# Design review of an antibody Fv against a DUF2993 domain-containing protein

Target, a DUF2993 domain-containing protein from the PVC group (possibly a single domain of it): MTLSDVEIMAAATRAFEANKANIPAEARGKVKNLTLAFRPDTVVITGTLSMGFIPMPFEAHCEPSVRPDGETLALRIAKVKAAFFTGDGSSILSALMNQLQAVPEVAAENDTLLVRLPQLLARRGVAVEGRLSDVRVEPGALHVAIN

Starting Fv: VH: EVQLQQSGPELVQPGASVKISCKTSGYIPKDSAMHWVKQSHGKSLEWIGGILTGSGVTSYKQSFKDKATLTVDKSSSTAYMELNSLTSEDSAVYYCATTFFDYWGQGTLVTVSA VL: DILLTQSPAILSVSPGERVSFSCRASQSVKKELHWFQQRINGSPRLLIEYVSDSMSGIPSRFSGSGSGTDFTLTINSVESEDIADYYCQQTYEAPVTFGSGTKLEIK

Folding the sequences together gives this model.
Amino acid sequence: MTLSDVEIMAAATRAFEANKANIPAEARGKVKNLTLAFRPDTVVITGTLSMGFIPMPFEAHCEPSVRPDGETLALRIAKVKAAFFTGDGSSILSALMNQLQAVPEVAAENDTLLVRLPQLLARRGVAVEGRLSDVRVEPGALHVAIN
Amino acid sequence: EVQLQQSGPELVQPGASVKISCKTSGYIPKDSAMHWVKQSHGKSLEWIGGILTGSGVTSYKQSFKDKATLTVDKSSSTAYMELNSLTSEDSAVYYCATTFFDYWGQGTLVTVSA
Amino acid sequence: DILLTQSPAILSVSPGERVSFSCRASQSVKKELHWFQQRINGSPRLLIEYVSDSMSGIPSRFSGSGSGTDFTLTINSVESEDIADYYCQQTYEAPVTFGSGTKLEIK
Repeated sequence: MTLSDVEIMAAATRAFEANKANIPAEARGKVKNLTLAFRPDTVVITGTLSMGFIPMPFEAHCEPSVRPDGETLALRIAKVKAAFFTGDGSSILSALMNQLQAVPEVAAENDTLLVRLPQLLARRGVAVEGRLSDVRVEPGALHVAIN
Repeated sequence: EVQLQQSGPELVQPGASVKISCKTSGYIPKDSAMHWVKQSHGKSLEWIGGILTGSGVTSYKQSFKDKATLTVDKSSSTAYMELNSLTSEDSAVYYCATTFFDYWGQGTLVTVSA
Repeated sequence: DILLTQSPAILSVSPGERVSFSCRASQSVKKELHWFQQRINGSPRLLIEYVSDSMSGIPSRFSGSGSGTDFTLTINSVESEDIADYYCQQTYEAPVTFGSGTKLEIK
């Protein structure tokens, strides 16, 4: 199975919009303009973090893997880059994790996002038959092996 | 494939002002920054400040707050730095660089003659 | 402001030798330390970000290490195209600052 960054971004956007009311009021709107890009061996989440009145562009670089349950795509956030320098990336990581967990198919475990990929794709009418067994990232594409 | 093209070299009198341009081509994220960096002859690199190209919000090193003014023109994808009240200490090469310093312009030489 | 001190100012080595560049920060910058190469008449080029992460297209002979206040850039077998000035940079807090630089010469 091959998924483009455009297709996954469309699915994630729909899921986020459907669930944004679940975000706690103090966390709402801190992270904006989220996009995904697929680079060699890396899933890149880009966006803007509002730190008071200062919008701070960031990139979170994630290492993808499949969990043994055959249903979970794990995205371990290995690196966070920020444009205007107000410390390390830990506040960006926390804000990103808090906001993405509003989506029921997404959970957080330490520095890792756990995505129930078959359920997320089902919102787009894409049926995944079988178990996720492996994942590879190439520019513009996520390759997911199904057994 | 981001490319940054800066305006050409400037030879100016003390007390004058100059405005350096930095035009971006290629793919650019909506929420980006442009940094400006000074390099005096035979010396290291000195960060002047940065500007968010979407909002126009600026941040300056304190020593440049009264020297440099950063602006953007979103319609032409061009960032600008104006240097005022030039002295011989302002003679340097000036660079623009993208959000994470991964792409740099070719540099603009400013020479302030006596 | 965070001062980055690079030593030595000049490294003069023969082709094929291993060379190390030192960068010491006046306070911890954690892992927000990056390395640039600048060839004569060229713009700075980002080699390594976040201490050890090589940029795309950078030869494998370049590597970085360290944390906190002490950082090292290493070229494990110097080539003639490596003749350049090398700078460290911190992005941990504003203002962004650069080291004084180390010039690499080939004998």

The site covered several target strands and their adjoining loops. It offered hydrophobic surface at Pro55, Pro57, Phe58 and the Ala83 to Phe85 loop, positive charge at Lys79 and Lys81, and polar groups around Asn33, Thr48 and Gly87.

Every structure and outcome described here was computed, not measured. Numbering is sequential along each chain and follows no antibody scheme. Each variant was compared with the baseline, the best design up to that point.

## Variant 1

Heavy-chain Phe100Leu with light-chain Glu32Asp was predicted to destabilize the complex. In CDR-H3, Phe100 had rested against target Phe58, Glu59, Lys81 and Ala82, while Glu32 in CDR-L1 only grazed the target loop around Asp88. No reliable pose emerged. Leucine may have covered less surface than the flat ring, although the two mutations were not separated.

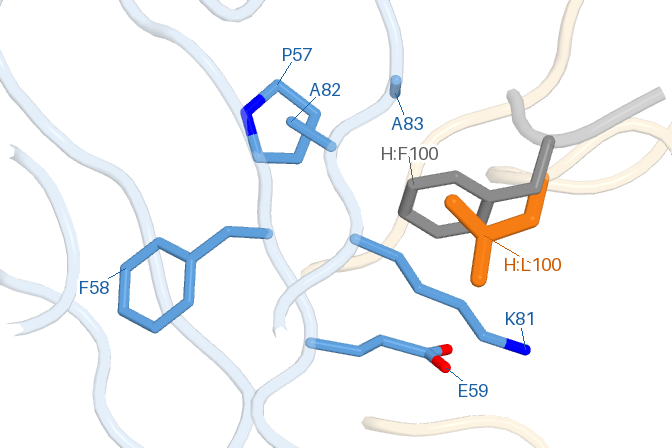
Heavy-chain Phe100Leu beside target Phe58, Glu59, Lys81 and Ala82, with the old side chain gray, the new one orange and target residues blue. Dashes in these pictures mark polar contacts in a single prediction; the text counts only contacts that most of the models share.

## Variant 2

With heavy-chain Phe100Ser and light-chain Thr91Val, predicted affinity fell. Thr91 in CDR-L3 had leaned on target Phe85, and valine is similar in size. The new contacts were uncertain, but shrinking Phe100 to a small polar residue seemed the likelier cause.

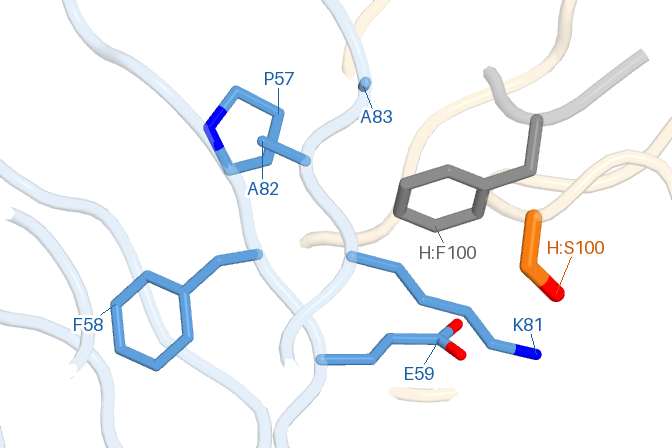
Heavy-chain Phe100Ser with target Phe58, Glu59, Lys81 and Ala82.

## Variant 3

The heavy-chain pair Gly50Ala and Phe100Arg was computed to be unfavorable. Gly50 in CDR-H2 had only brushed target Phe84. The model could not place this variant with confidence, but arginine at position 100 plausibly traded aromatic packing for repulsion from target Lys81.

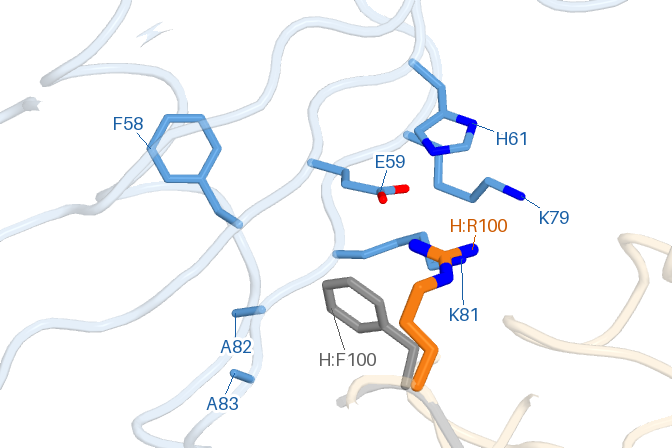
Heavy-chain Phe100Arg, overlaid on the baseline pose, near target Phe58, Glu59 and Lys81.

## Variant 4

The Fv carrying heavy-chain Ser55Tyr and light-chain Tyr50Asn was predicted to bind more weakly. Ser55 in CDR-H2 had scarcely reached target Pro55, whereas Tyr50 in CDR-L2 lay against target Lys81. A ring can support lysine's long hydrocarbon stem, and asparagine probably did so less well, though no dependable structure confirmed this.

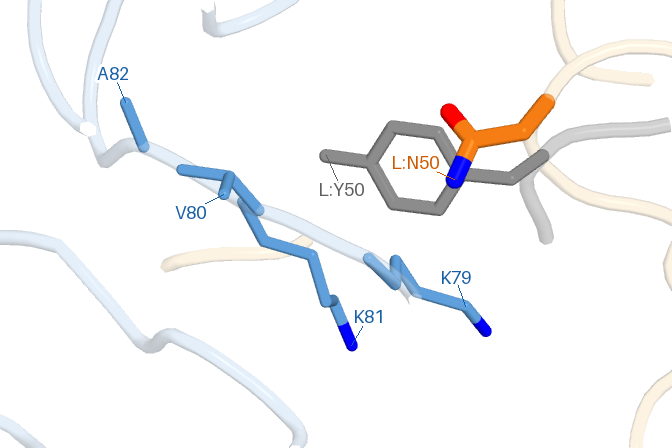
Light-chain Tyr50Asn beside target Lys79 and Lys81.

## Variant 5

Heavy-chain Asp31Ser and light-chain Tyr50Glu made the modelled interaction weaker. Asp31 in CDR-H1 had hydrogen-bonded to target Asn33 and Thr48, and the variant's own contacts were unresolved. Serine may have been too short for those bonds, and glutamate, despite complementing the charge of target Lys81, lacked tyrosine's packing surface.

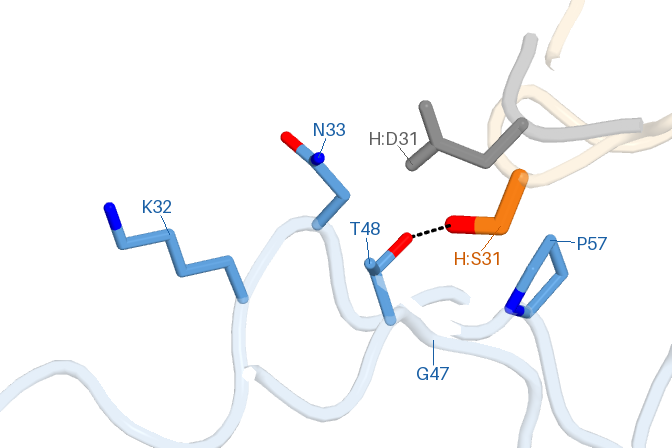
Heavy-chain Asp31Ser near target Asn33 and Thr48.

## Variant 6

Predicted affinity fell with heavy-chain Thr99Asp and Phe101Ser, both in CDR-H3. Thr99 had sat against target Ala83, while Phe101 had no consistent target contact. The pose became uncertain. A charge beside the hydrophobic target loop could have been costly, as could losing a ring that may have supported CDR-H3.

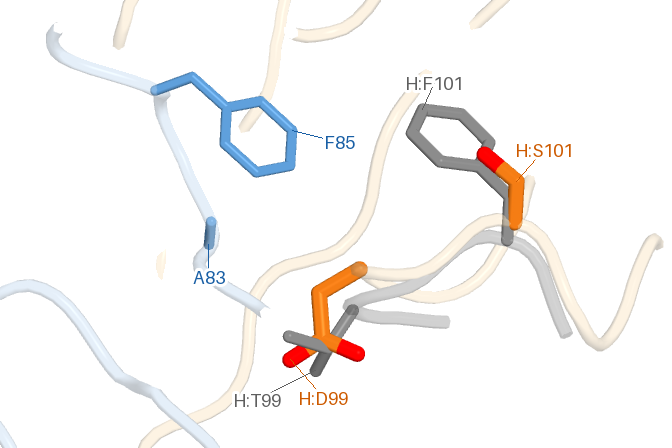
Heavy-chain Thr99Asp and Phe101Ser with target Ala83 and Phe85.

## Variant 7

Heavy-chain Val57Ile combined with light-chain Tyr50Glu was predicted to destabilize the complex. Val57 in CDR-H2 had contacted target Pro55, and isoleucine was a conservative replacement. Although no trustworthy pose was obtained, this second loss with Tyr50Glu suggested that charge could not replace the ring against target Lys81.

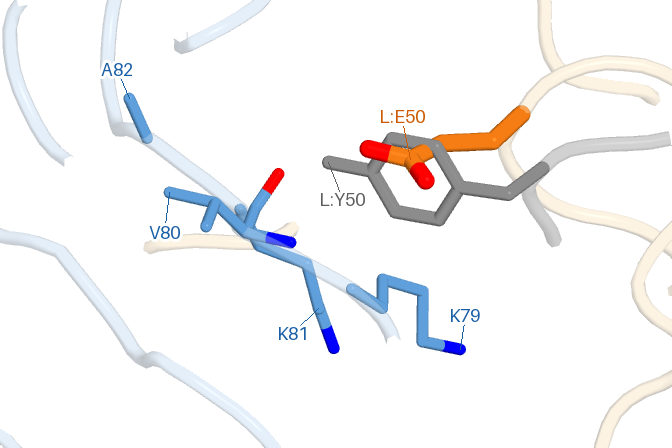
Light-chain Tyr50Glu alongside target Lys79 and Lys81.

## Variant 8

Heavy-chain Ile51Thr plus light-chain Tyr92Trp was computed to be unfavorable. Ile51 in CDR-H2 had made only glancing contact with target Phe84. Tyr92 in CDR-L3 had covered target Gly87 and shared a backbone hydrogen bond with it. Tryptophan could in principle keep that bond, and with the new geometry unsettled, the contacts did not explain the result.

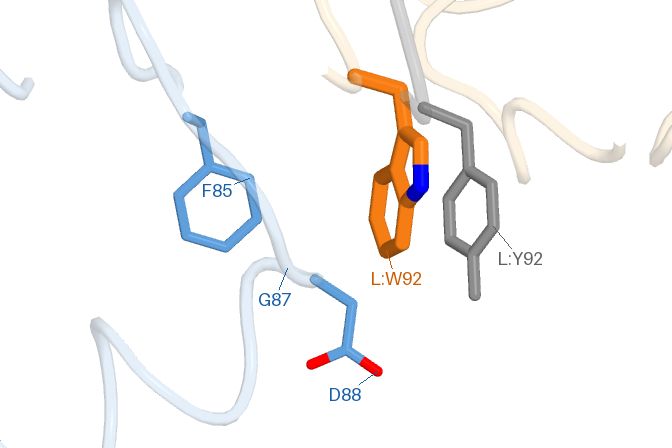
Light-chain Tyr92Trp near target Phe85, Gly87 and Asp88.

## Variant 9

The modelled interaction got weaker with light-chain Tyr50Thr and Tyr92Gln. Together they removed the rings that had met target Lys81 and Gly87, and the Fv could not be positioned reliably. The result fitted a need for tyrosine at position 50 without isolating it.

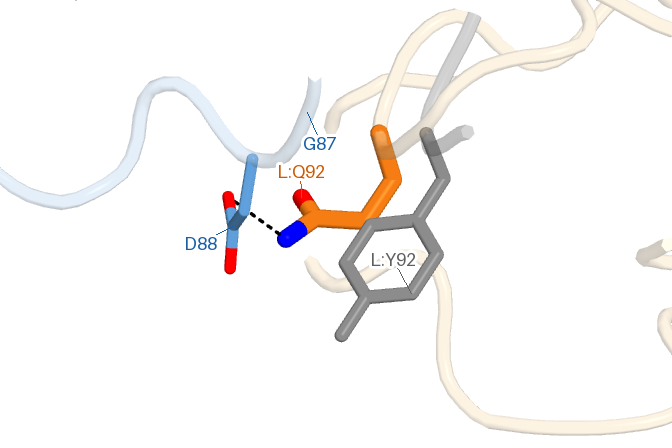
Light-chain Tyr92Gln beside target Gly87 and Asp88.

## Variant 10

With light-chain Glu49Ile and Val96Ile, the Fv was predicted to bind more weakly. Glu49, a framework residue, had formed salt bridges with target Lys79 and Lys81, and Val96 in CDR-L3 had touched target Phe85. The new arrangement was unclear, but isoleucine cannot form salt bridges, making Glu49Ile the more probable cause.

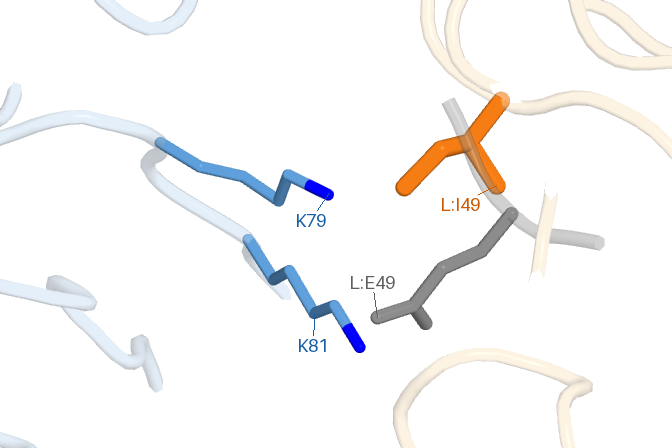
Light-chain Glu49Ile with target Lys79 and Lys81.

## Variant 11

Heavy-chain Asp31Glu, His35Asn and Phe100Thr, together with light-chain Tyr92Gly, were predicted to destabilize the complex. His35 in CDR-H1 had only skimmed target Ala83, but the other mutations lengthened a hydrogen-bonding side chain and removed two interface rings. No convincing pose resulted. Lost packing was a reasonable explanation, though no single mutation could be blamed.

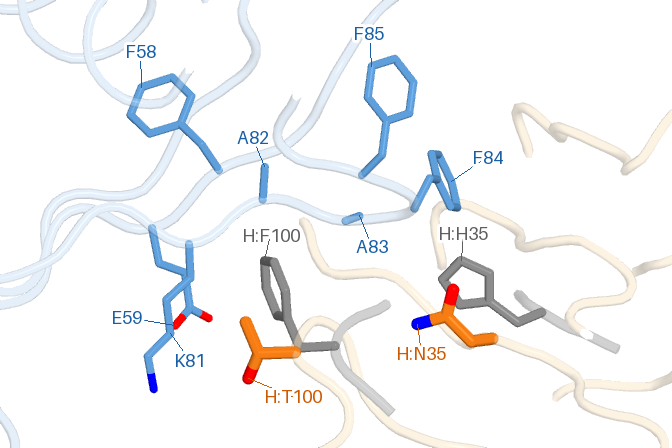
Heavy-chain Phe100Thr and His35Asn near target Phe58, Lys81, Ala83 and Phe84.

## Variant 12

Heavy-chain Ser59Tyr with light-chain Glu49Tyr lowered predicted affinity. Ser59 in CDR-H2 had made no lasting target contact, and neither tyrosine could be placed securely. As in variant 10, removing the acid that paired with target Lys79 and Lys81 probably mattered most.

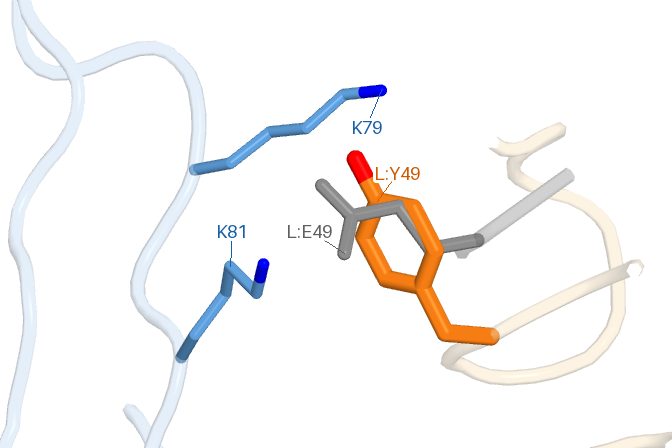
Light-chain Glu49Tyr beside target Lys79 and Lys81.

## Variant 13

Light-chain Asp53Arg and Glu93Thr were jointly computed to be unfavorable. Asp53 in CDR-L2 had formed a salt bridge with target Lys79, while Glu93 in CDR-L3 hardly met target Phe85. The pose was doubtful, but the charge reversal presumably turned attraction into repulsion. The starting Fv remained the baseline, with no mutation so far retained.

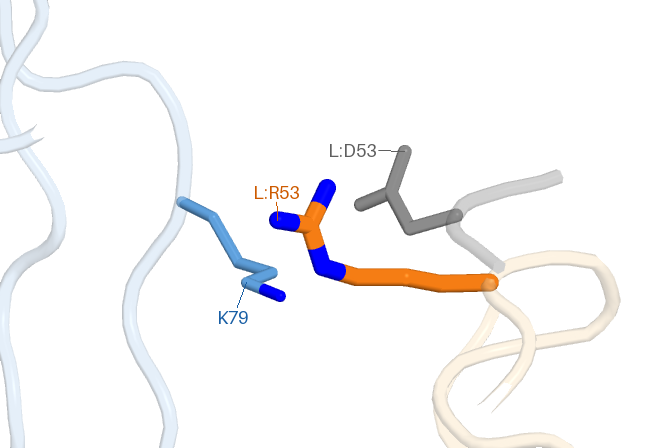
Light-chain Asp53Arg next to target Lys79.

## Variant 14

With heavy-chain Asp31Asn and light-chain Tyr92Arg, predicted affinity rose. Where Asp31 had bonded to target Asn33 and Thr48, Asn31 hydrogen-bonded to the Asn33 backbone and to Thr46, and it settled against Gly47. An amide both donates and accepts hydrogen bonds, which may have suited this patch better than an acid or the shorter serine.

Arg92 still hydrogen-bonded to the backbone of target Gly87, although the tyrosine's packing was gone, as was that of light-chain Lys30 against target Asp88. A ring at position 92 was therefore dispensable in this pairing. Both mutations entered the baseline, their separate contributions unknown.

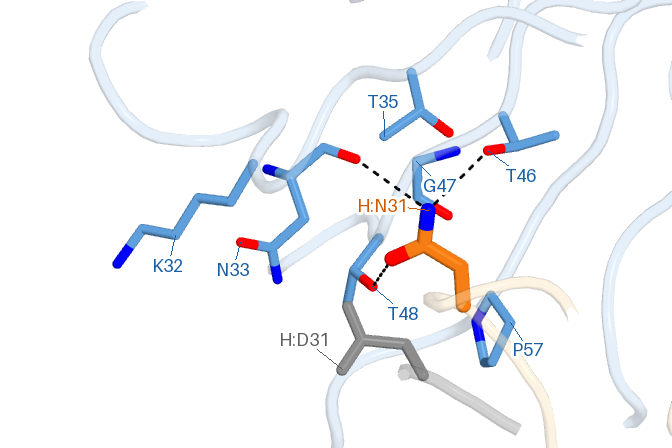
Heavy-chain Asp31Asn among target Asn33, Thr46, Gly47 and Thr48.

## Variant 15

Heavy-chain Val57Trp and light-chain Glu93Ile were predicted to stabilize the complex. In the new baseline, Val57 no longer held a steady contact, whereas Trp57 reached target Ile54, Pro55 and Phe84. The broad indole probably spanned a hydrophobic patch too wide for smaller side chains. Glu93 had only grazed target Phe84 and Phe85, and Ile93 made no persistent contact. The contacts thus pointed to tryptophan, but it was not tested alone, and both mutations were carried forward.

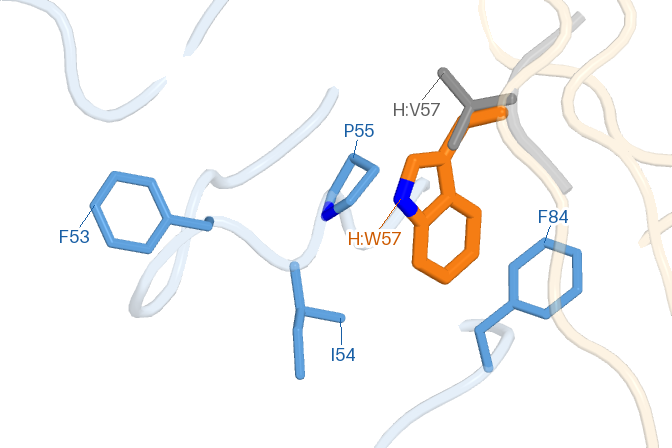
Heavy-chain Val57Trp with target Ile54, Pro55 and Phe84.

## Variant 16

Adding heavy-chain Asp102Glu and light-chain Glu32His, Thr91Ser and Ala94Gly made the modelled interaction stronger. On the light chain, Glu32 had rested on target Gly87 in the baseline, while His32 lay against target Thr86. Ser91 formed a backbone-to-backbone hydrogen bond with Thr86, where Thr91 had by then lacked a stable contact. Smaller side chains may have let CDR-L3 fit the target loop more closely.

Light-chain position 94 merely shifted a faint contact from target Phe84 to Phe85, and heavy-chain position 102 had no steady contact before or after. Elsewhere on the heavy chain, His35 gained a hydrogen bond to the backbone of target Ala83, Thr99 regained its packing on Ala83, and Ala33 lost its packing on target Phe84. All four mutations were kept, with none individually credited.

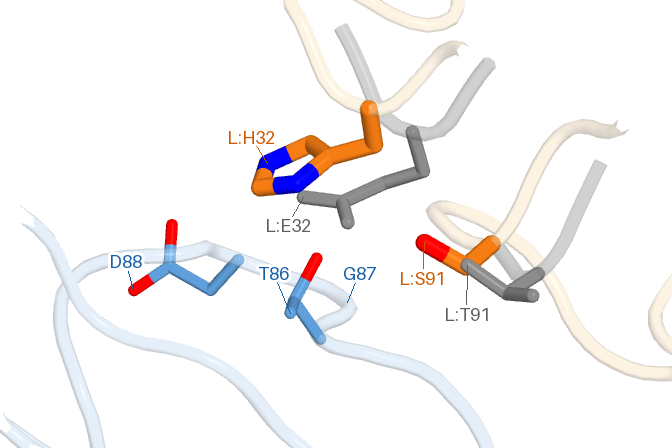
Light-chain Glu32His and Thr91Ser beside target Thr86, Gly87 and Asp88.

## The final design

Variant 16 was the best overall and was predicted to bind far more tightly than the starting Fv, although its interface was modelled with only moderate confidence.

Final Fv: VH: EVQLQQSGPELVQPGASVKISCKTSGYIPKNSAMHWVKQSHGKSLEWIGGILTGSGWTSYKQSFKDKATLTVDKSSSTAYMELNSLTSEDSAVYYCATTFFEYWGQGTLVTVSA VL: DILLTQSPAILSVSPGERVSFSCRASQSVKKHLHWFQQRINGSPRLLIEYVSDSMSGIPSRFSGSGSGTDFTLTINSVESEDIADYYCQQSRIGPVTFGSGTKLEIK

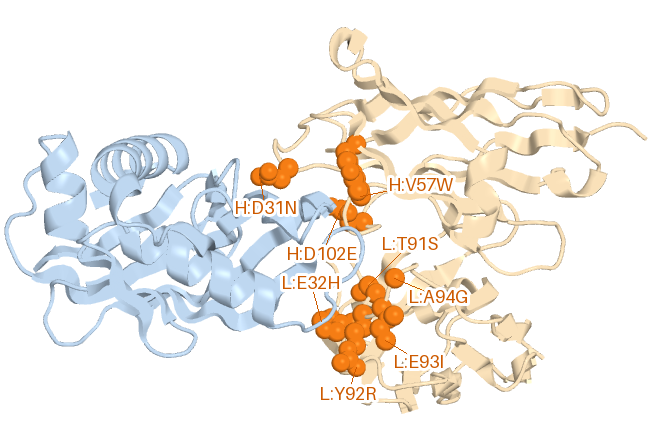
The whole final complex, with the target pale blue, the Fv pale orange and side chains that differ from the start as orange spheres.

## What this target wants from a binder

The predictions favored aromatic and hydrophobic packing from the heavy chain: Phe100 against target Phe58, Glu59 and Lys81 to Ala83, and Leu52 and Trp57 over target Pro55 and Phe84. Heavy-chain His35, Trp47 and Thr99 completed the surface around target Ala83 and Phe84, and a neutral amide at heavy-chain position 31 suited target Asn33, Thr46 and Thr48.

On the light chain, they favored acids at positions 49 and 53 and a tyrosine at 50 to meet target Lys79 and Lys81. His32 packed against target Thr86, while Ser91 and Arg92 paired with the backbone of target Thr86 and Gly87, so loop shape probably mattered there.

The predictions argued against replacing heavy-chain Phe100 or light-chain Tyr50, removing the acids facing the target lysines, or putting a charge at heavy-chain position 99. Each of these preferences was inferred from combined mutations, since none was tested singly.